Q: The target is an ArsR family transcriptional regulator from Pyrobaculum, possibly just one domain of it: MARAKSATSLSDPRRAEILKLIEENGPLTQSQIAKAMGMTWGQVQWHLYVLERDRKVRRVVKDGVTYYVSANASIDLLLE

The starting binder is a nanobody: EVQLVESGGGLVQPGGSLRLSCAASGVTYDIDDVGWFRQAPGKGREFVATHSTFGGTERTNYADSVKGRFTISRDNAGNSVYLQMNSLRAEDTAVYYCLFLVLIDPGSLIYRVYWGQGTQVTVSS

Co-folded model of the target and the binder:
Amino acid sequence: MARAKSATSLSDPRRAEILKLIEENGPLTQSQIAKAMGMTWGQVQWHLYVLERDRKVRRVVKDGVTYYVSANASIDLLLE
Amino acid sequence: EVQLVESGGGLVQPGGSLRLSCAASGVTYDIDDVGWFRQAPGKGREFVATHSTFGGTERTNYADSVKGRFTISRDNAGNSVYLQMNSLRAEDTAVYYCLFLVLIDPGSLIYRVYWGQGTQVTVSS
């Protein structure tokens, strides 16, 4: 019998794509993610909430701007 | 209010050692990520070493130019970070900055970047 993957943030293919975008291009703002994904700001907000709840992404405030980064990203990326 | 205090810089001959320290005060929640960066005269700021305990997994990363010579560490109480610098070379001359990624909202995993003011390291014959 096939073992179903637990209900994780990455079972939704759109959400997995958002995570990949952040991993490859981060740090990114919510608006940048929405634009890149062709989604509304609110659609992206829900996906980011799920990813953050599941500790796949986190928010970093730098110079008054809030960015999403992969949870495991090296902090040297914050120099940008 | 979070404040970072760096110390341990100075003048040293090639082949020598220094230990940098950075202490954070005013921190409400755990600090998961710390790092050291440096800036040589006329150059951009560059990554030296980072350490993370986010998600319970320890990660340490070093710039290739310092790997094997420099070691990042933290004390068990969690609010100080150190950089042990051995086999120092003239090209290690720079202002060294500590960086803390400080959790400010644990419910939403929101962090803020804090930098120290810098400590000078000079490696000269």
């Amino acid at each position: 019998m096939a073992r179903a993957k637990s209900a994780t943030s990455l079972s939704d293919p759109r959400r997995a794509e958002i995570l990949k975008l952040i991993e490859e291009n981060g740090p990114l703002t919510q608006s940048q993610i929405a634009k890149a994904m062709g989604m509304t700001w609110g659609q992206v907000q829900w996906h980011l909430y799920v990813l953050e709840r599941d500790r796949k992404v986190r928010r970093v405030v730098k110079d008054g701007v809030t960015y999403y980064v992969s949870a495991n990203a090296s902090i040297d990326l914050l120099l940008e | 209010e979070v404040q970072l205090v760096e110390s341990g810089g100075g003048l040293v001959q090639p082949g020598g050692s220094l230990r940098l320290s950075c202490a954070a005060s005013g921190v409400t929640y755990d600090i998961d990520d710390v790092g050291w960066f440096r800036q040589a005269p006329g150059k951009g700021r560059e990554f030296v070493a980072t350490h993370s305990t986010f998600g319970g997994t320890e990660r340490t990363n070093y710039a290739d130019s310092v790997k094997g010579r420099f070691t990042i560490s933290r004390d068990n109480a969690g609010n100080s970070v150190y950089l042990q610098m051995n086999s120092l070379r003239a090209e290690d001359t720079a202002v060294y900055y500590c960086l803390f990624l400080v959790l400010i909202d644990p419910g939403s995993l929101i962090y803020r970047v804090y930098w120290g003011q810098g400590t000078q390291v000079t490696v000269s014959s």

Where do they meet?

A: The nanobody's CDR3 runs along the target's V57–K62 strand, near target E52 and R55. CDR1, CDR2 and framework residues cover target R58 and the A71–L79 stretch, a loop leading into a helix. Numbering is sequential along each chain, not an antibody scheme. All structures and binding effects here come from prediction, not laboratory measurement.

Q: With that design as the incumbent, what does the nanobody swap V113->L do?

A: It is predicted to bind worse. V113 in CDR3 makes backbone hydrogen bonds with target V61 and rests against target K62. With leucine, no reliable pose emerges. Valine's branched shape may suit this strand pairing better.

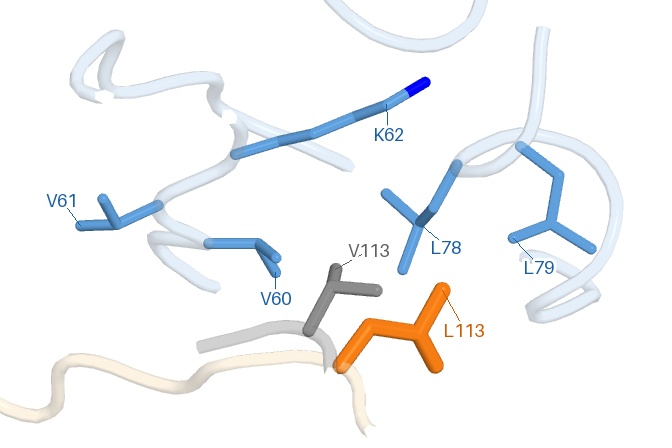
V113->L near target V60, V61 and K62, with the old side chain gray, the new one orange and target residues blue. Each close-up shows one of several predicted models, with close polar atoms joined by dashes; a bond that most other predictions lack is treated as absent in the text.

Q: What about S52->L with G55->N, in CDR2?

A: Predicted affinity is much lower. The serine only grazes target R58, and the glycine target R55. Larger residues may crowd the loop, but the complex is too uncertain to tell.

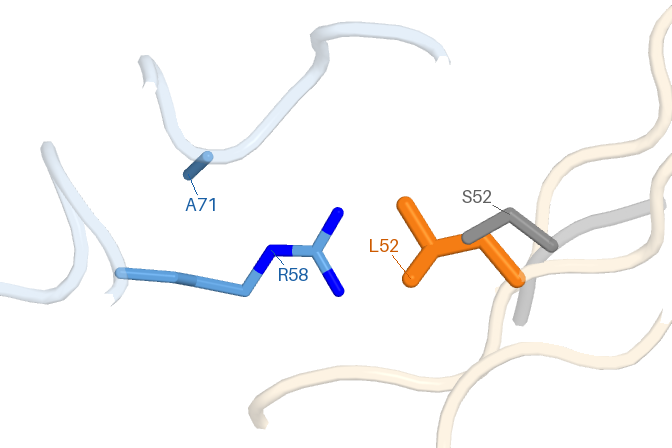
S52->L near target R58 and A71.

Q: And S108->G with Y111->V, in CDR3?

A: The design comes out behind in the prediction. Valine keeps the backbone bonds to target R59 and V61 but trades tyrosine's contact with target R58 for V60. Glycine gains a backbone hydrogen bond to target R55, and binder D32 a salt bridge to target R58, while binder F54 and L101 lose contacts. The new polar bonds apparently don't repay the lost packing.

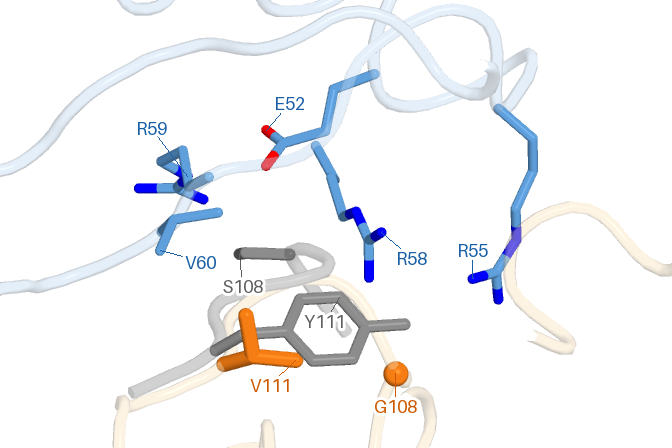
Y111->V and S108->G near target E52, R55 and R58–V60.

Q: How does T50->S with F54->E fare?

A: The predicted effect is strongly negative. In CDR2, T50 touches target I75, and the F54 ring lies against target R55, R58 and A71. The new design has no dependable pose. Glutamate might seem suited to arginines, but both swaps remove nonpolar surface, which may matter more.

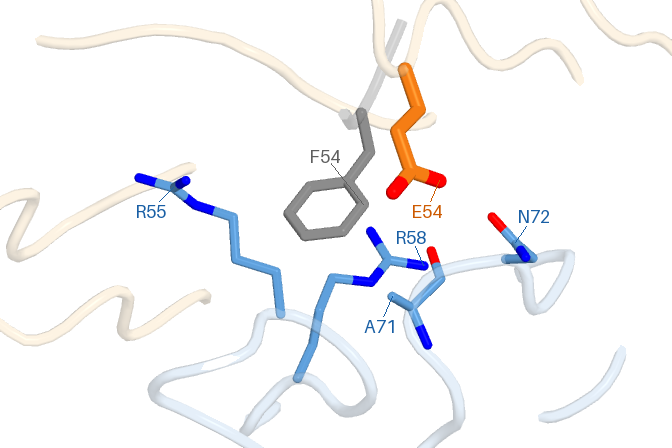
F54->E near target R55, R58, A71 and N72.

Q: What about D32->Q with F54->W?

A: This design is predicted to bind much worse, and its placement is uncertain. D32 in CDR1 has no steady target contact. Tryptophan may be too bulky for F54's spot, or losing a negative charge near target R58 may hurt.

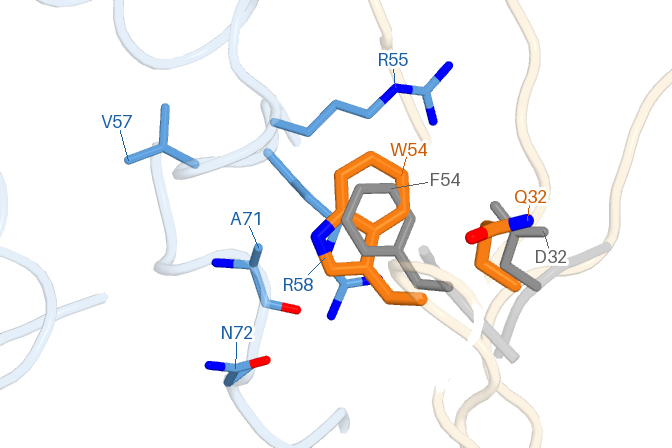
F54->W and D32->Q near target R55, R58 and A71.

Q: What does L109->K do?

A: Predicted affinity is lower. This CDR3 leucine nestles against target E52 and R55 and pairs its backbone with target R59. Lysine merely brushes E52 and R59, forming no salt bridge. Binder S108 gains a backbone bond to target R59, but binder I110 loses contact there. Leucine's shape seems more useful than a charge.

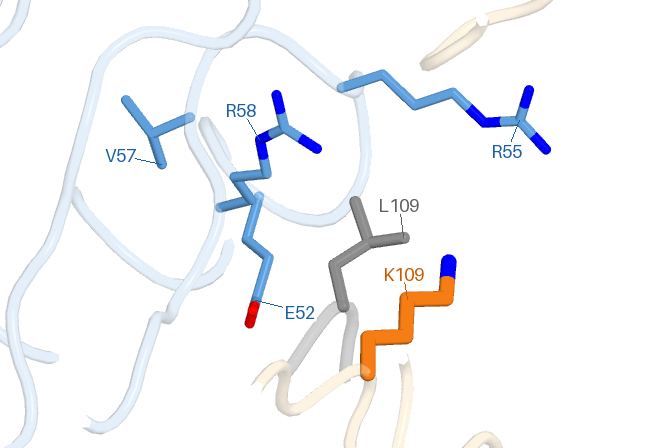
L109->K near target E52, R55, V57 and R58.

Q: And F54->H with L99->W?

A: It falls far behind in the prediction, with no trustworthy pose. Histidine puts a smaller, more polar ring by target R55 and R58, while tryptophan adds bulk where L99 in CDR3 meets target I75. Either could be responsible.

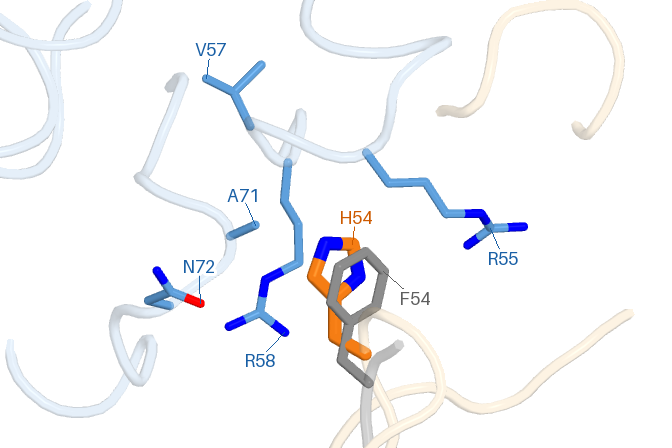
F54->H near target R55, R58 and A71.

Q: How about S108->T with Y111->I?

A: The predicted effect is sharply negative, and the binder's position is unresolved. S108 lightly touches target E52 and R59, and Y111 leans on target R58. Isoleucine removes that ring and threonine adds a branch, but their effects can't be separated here.

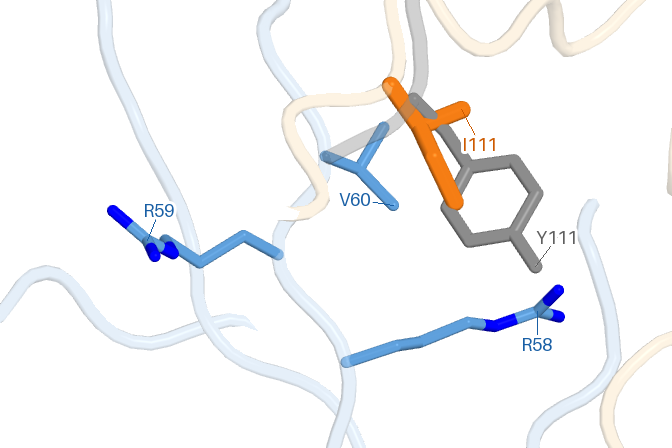
Y111->I near target R58, R59 and V60.

Q: What happens with F54->Y and L109->N?

A: The pair is predicted to bind worse. Tyrosine holds on to target R58 and A71 but loses R55. Asparagine hydrogen-bonds to target E52, giving up leucine's packing and its backbone bond to target R59. Both lose contact with target R55, a plausible cost.

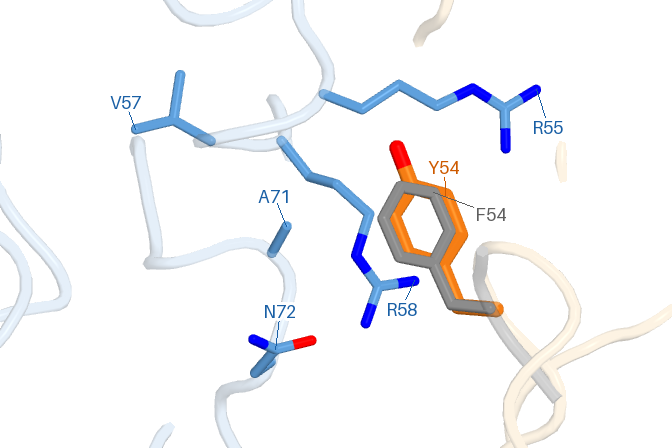
F54->Y near target R55, R58 and A71.

Q: And T50->Y with L109->I?

A: This one comes out behind in the prediction. Tyrosine still meets target I75, although binder D33 no longer does. Isoleucine, like lysine, only skims target E52 and R59, suggesting that being hydrophobic isn't enough at 109.

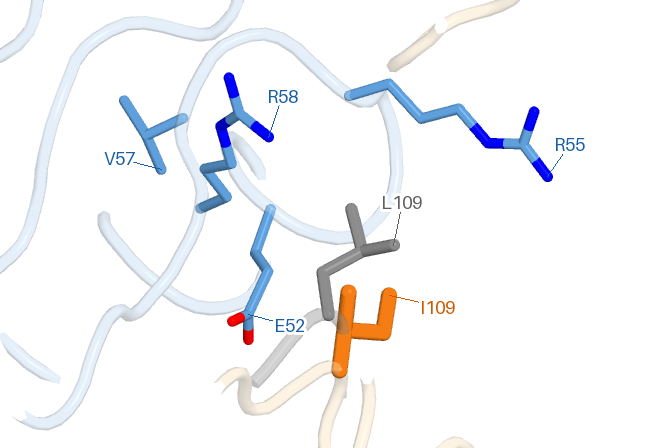
L109->I near target E52, R55, V57 and R58.

Q: What does D33->R do?

A: Predicted affinity is far lower. D33 in CDR1 forms a salt bridge with target R58 and touches target I75. Arginine leaves no convincing pose, probably because it turns attraction into repulsion.

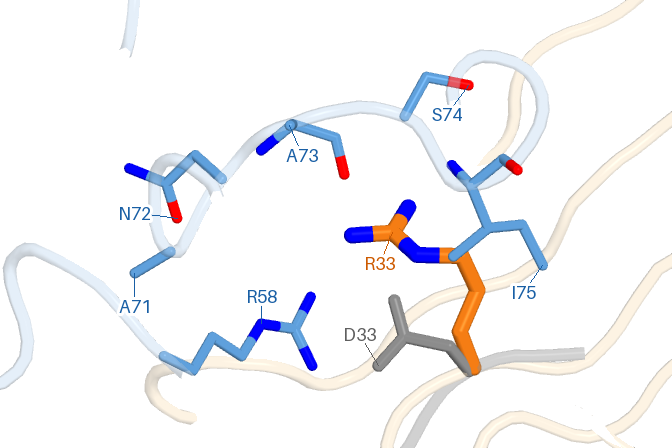
D33->R laid onto the earlier design's pose, near target R58 and A71–I75.

Q: What about T53->D with I110->L?

A: The design is predicted to bind better and becomes the incumbent, carrying both swaps forward. Neither residue at 53 in CDR2 steadily touches the target, and leucine rests on target R59 as isoleucine does. These contacts don't explain the gain, and neither swap can be credited alone.

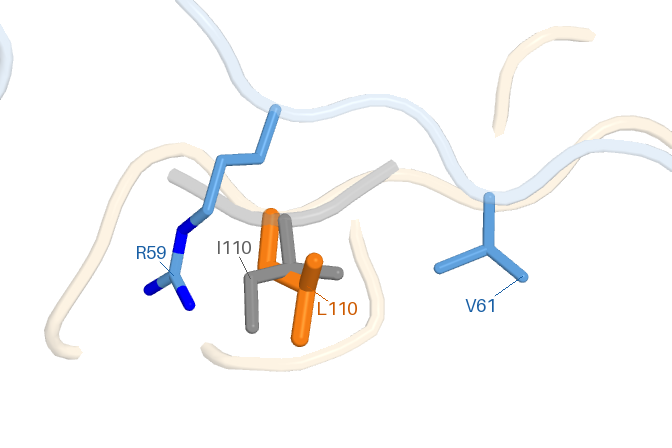
I110->L near target R59 and V61.

Q: How does V102->A fare?

A: The predicted effect is strongly negative. Neither side chain makes steady target contact, yet the incumbent's hydrogen bond from binder T50 to target S74 disappears. So do the contacts of binder L109 with target R58 and binder V113 with target K62. Valine may brace CDR3 from within.

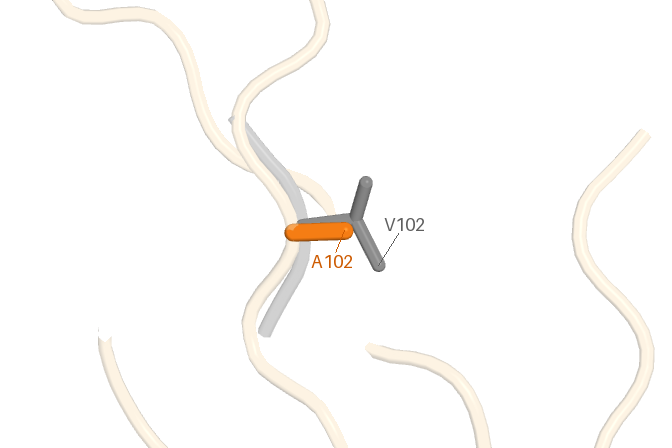
V102->A, with no target residue close enough to draw.

Q: And F54->S with Y111->M?

A: It is predicted to bind far worse, with no settled pose. Both aromatic rings beside target R58 are gone, and presumably with them F54's hold on target R55 and A71 and Y111's on target V60.

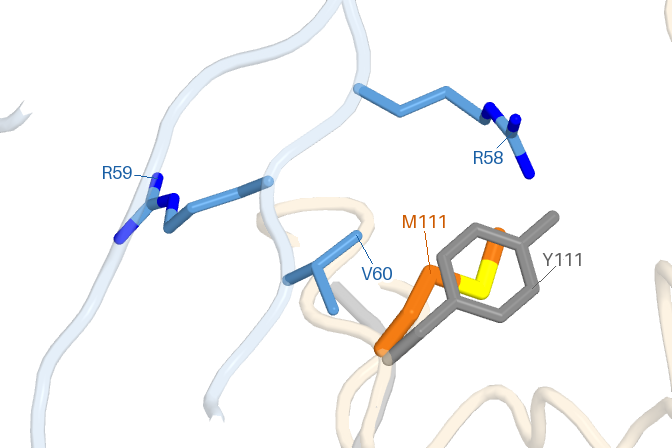
Y111->M near target R58, R59 and V60.

Q: What does S108->T do alone?

A: Predicted affinity is much lower. Threonine hydrogen-bonds to target R59, but binder F54 loses target R55 and binder L109 loses target E52. The extra methyl may shift the loop, which could also contribute to the result with Y111->I.

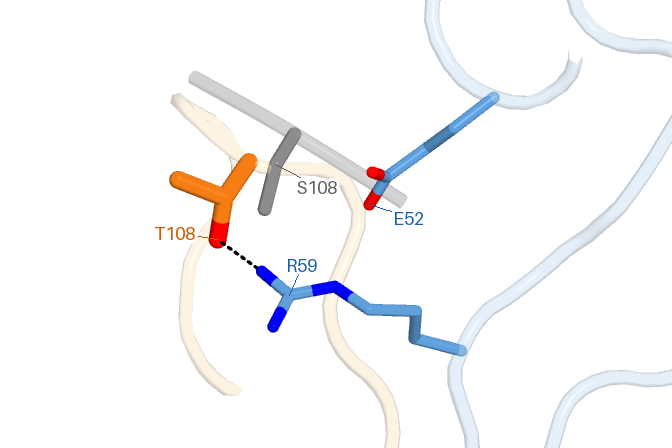
S108->T near target E52 and R59.

Q: What about G107->P?

A: It comes out behind in the prediction. Neither residue steadily contacts the target, but binder L109 again slips off target E52. Proline may restrict a CDR3 turn that needs glycine's flexibility.

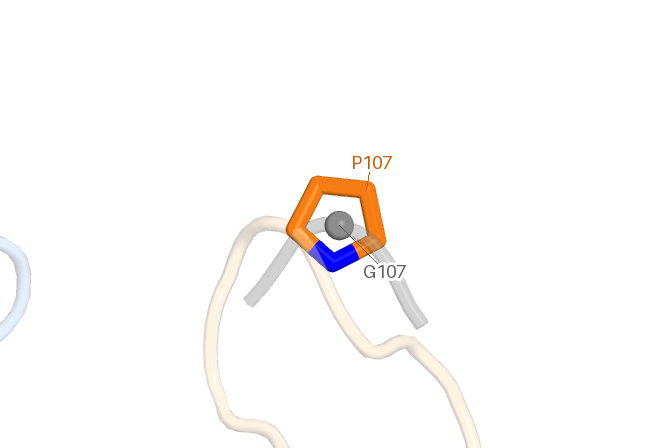
G107->P, with no target residue near enough to show.

Q: And L103->R?

A: It is predicted to bind much better and becomes the incumbent. Position 103 has no steady target contact before or after, but binder L109 gains a backbone hydrogen bond to target E52. Arginine may favor a better CDR3 shape, though the contacts don't show how.

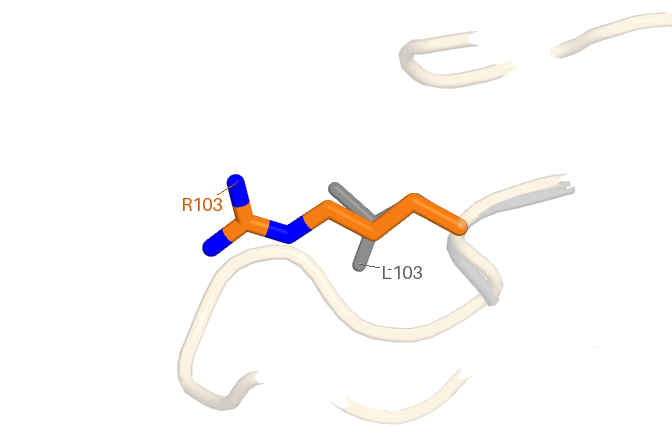
L103->R, with no target residue within drawing range.

Q: Which design is best overall?

A: The one carrying T53->D, L103->R and I110->L. Its predicted affinity is far higher than the starting design's, and its modelled interface is confident: EVQLVESGGGLVQPGGSLRLSCAASGVTYDIDDVGWFRQAPGKGREFVATHSDFGGTERTNYADSVKGRFTISRDNAGNSVYLQMNSLRAEDTAVYYCLFLVRIDPGSLLYRVYWGQGTQVTVSS

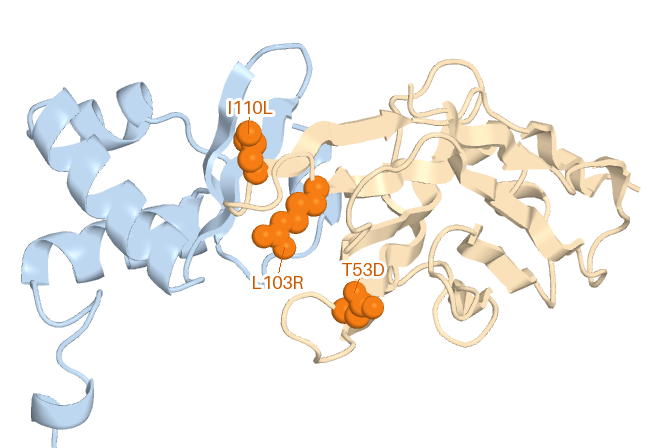
The final complex, with the target pale blue, the binder pale orange and the changed side chains as orange spheres.

Q: What does this target want from a binder?

A: The predictions favor a CDR3 that pairs its backbone with target R59 and V61 through binder L109, Y111 and V113, with leucine at 109 against target E52 and R55 and valine at 113. Around target R58, they favor an acidic side chain at binder 33 and aromatic ones at 54 and 111, though those rings are only swapped alongside other changes. Binder T50 meets target S74 and I75, while framework F37, R45, F47 and W115, all untested, cover target D76 and L79.

They also favor keeping binder V102, G107 and S108, which seem to shape the loop, and R103, which appears to help indirectly. They argue against a positive charge at binder 33, crowding CDR2, and trading close packing for a new hydrogen bond.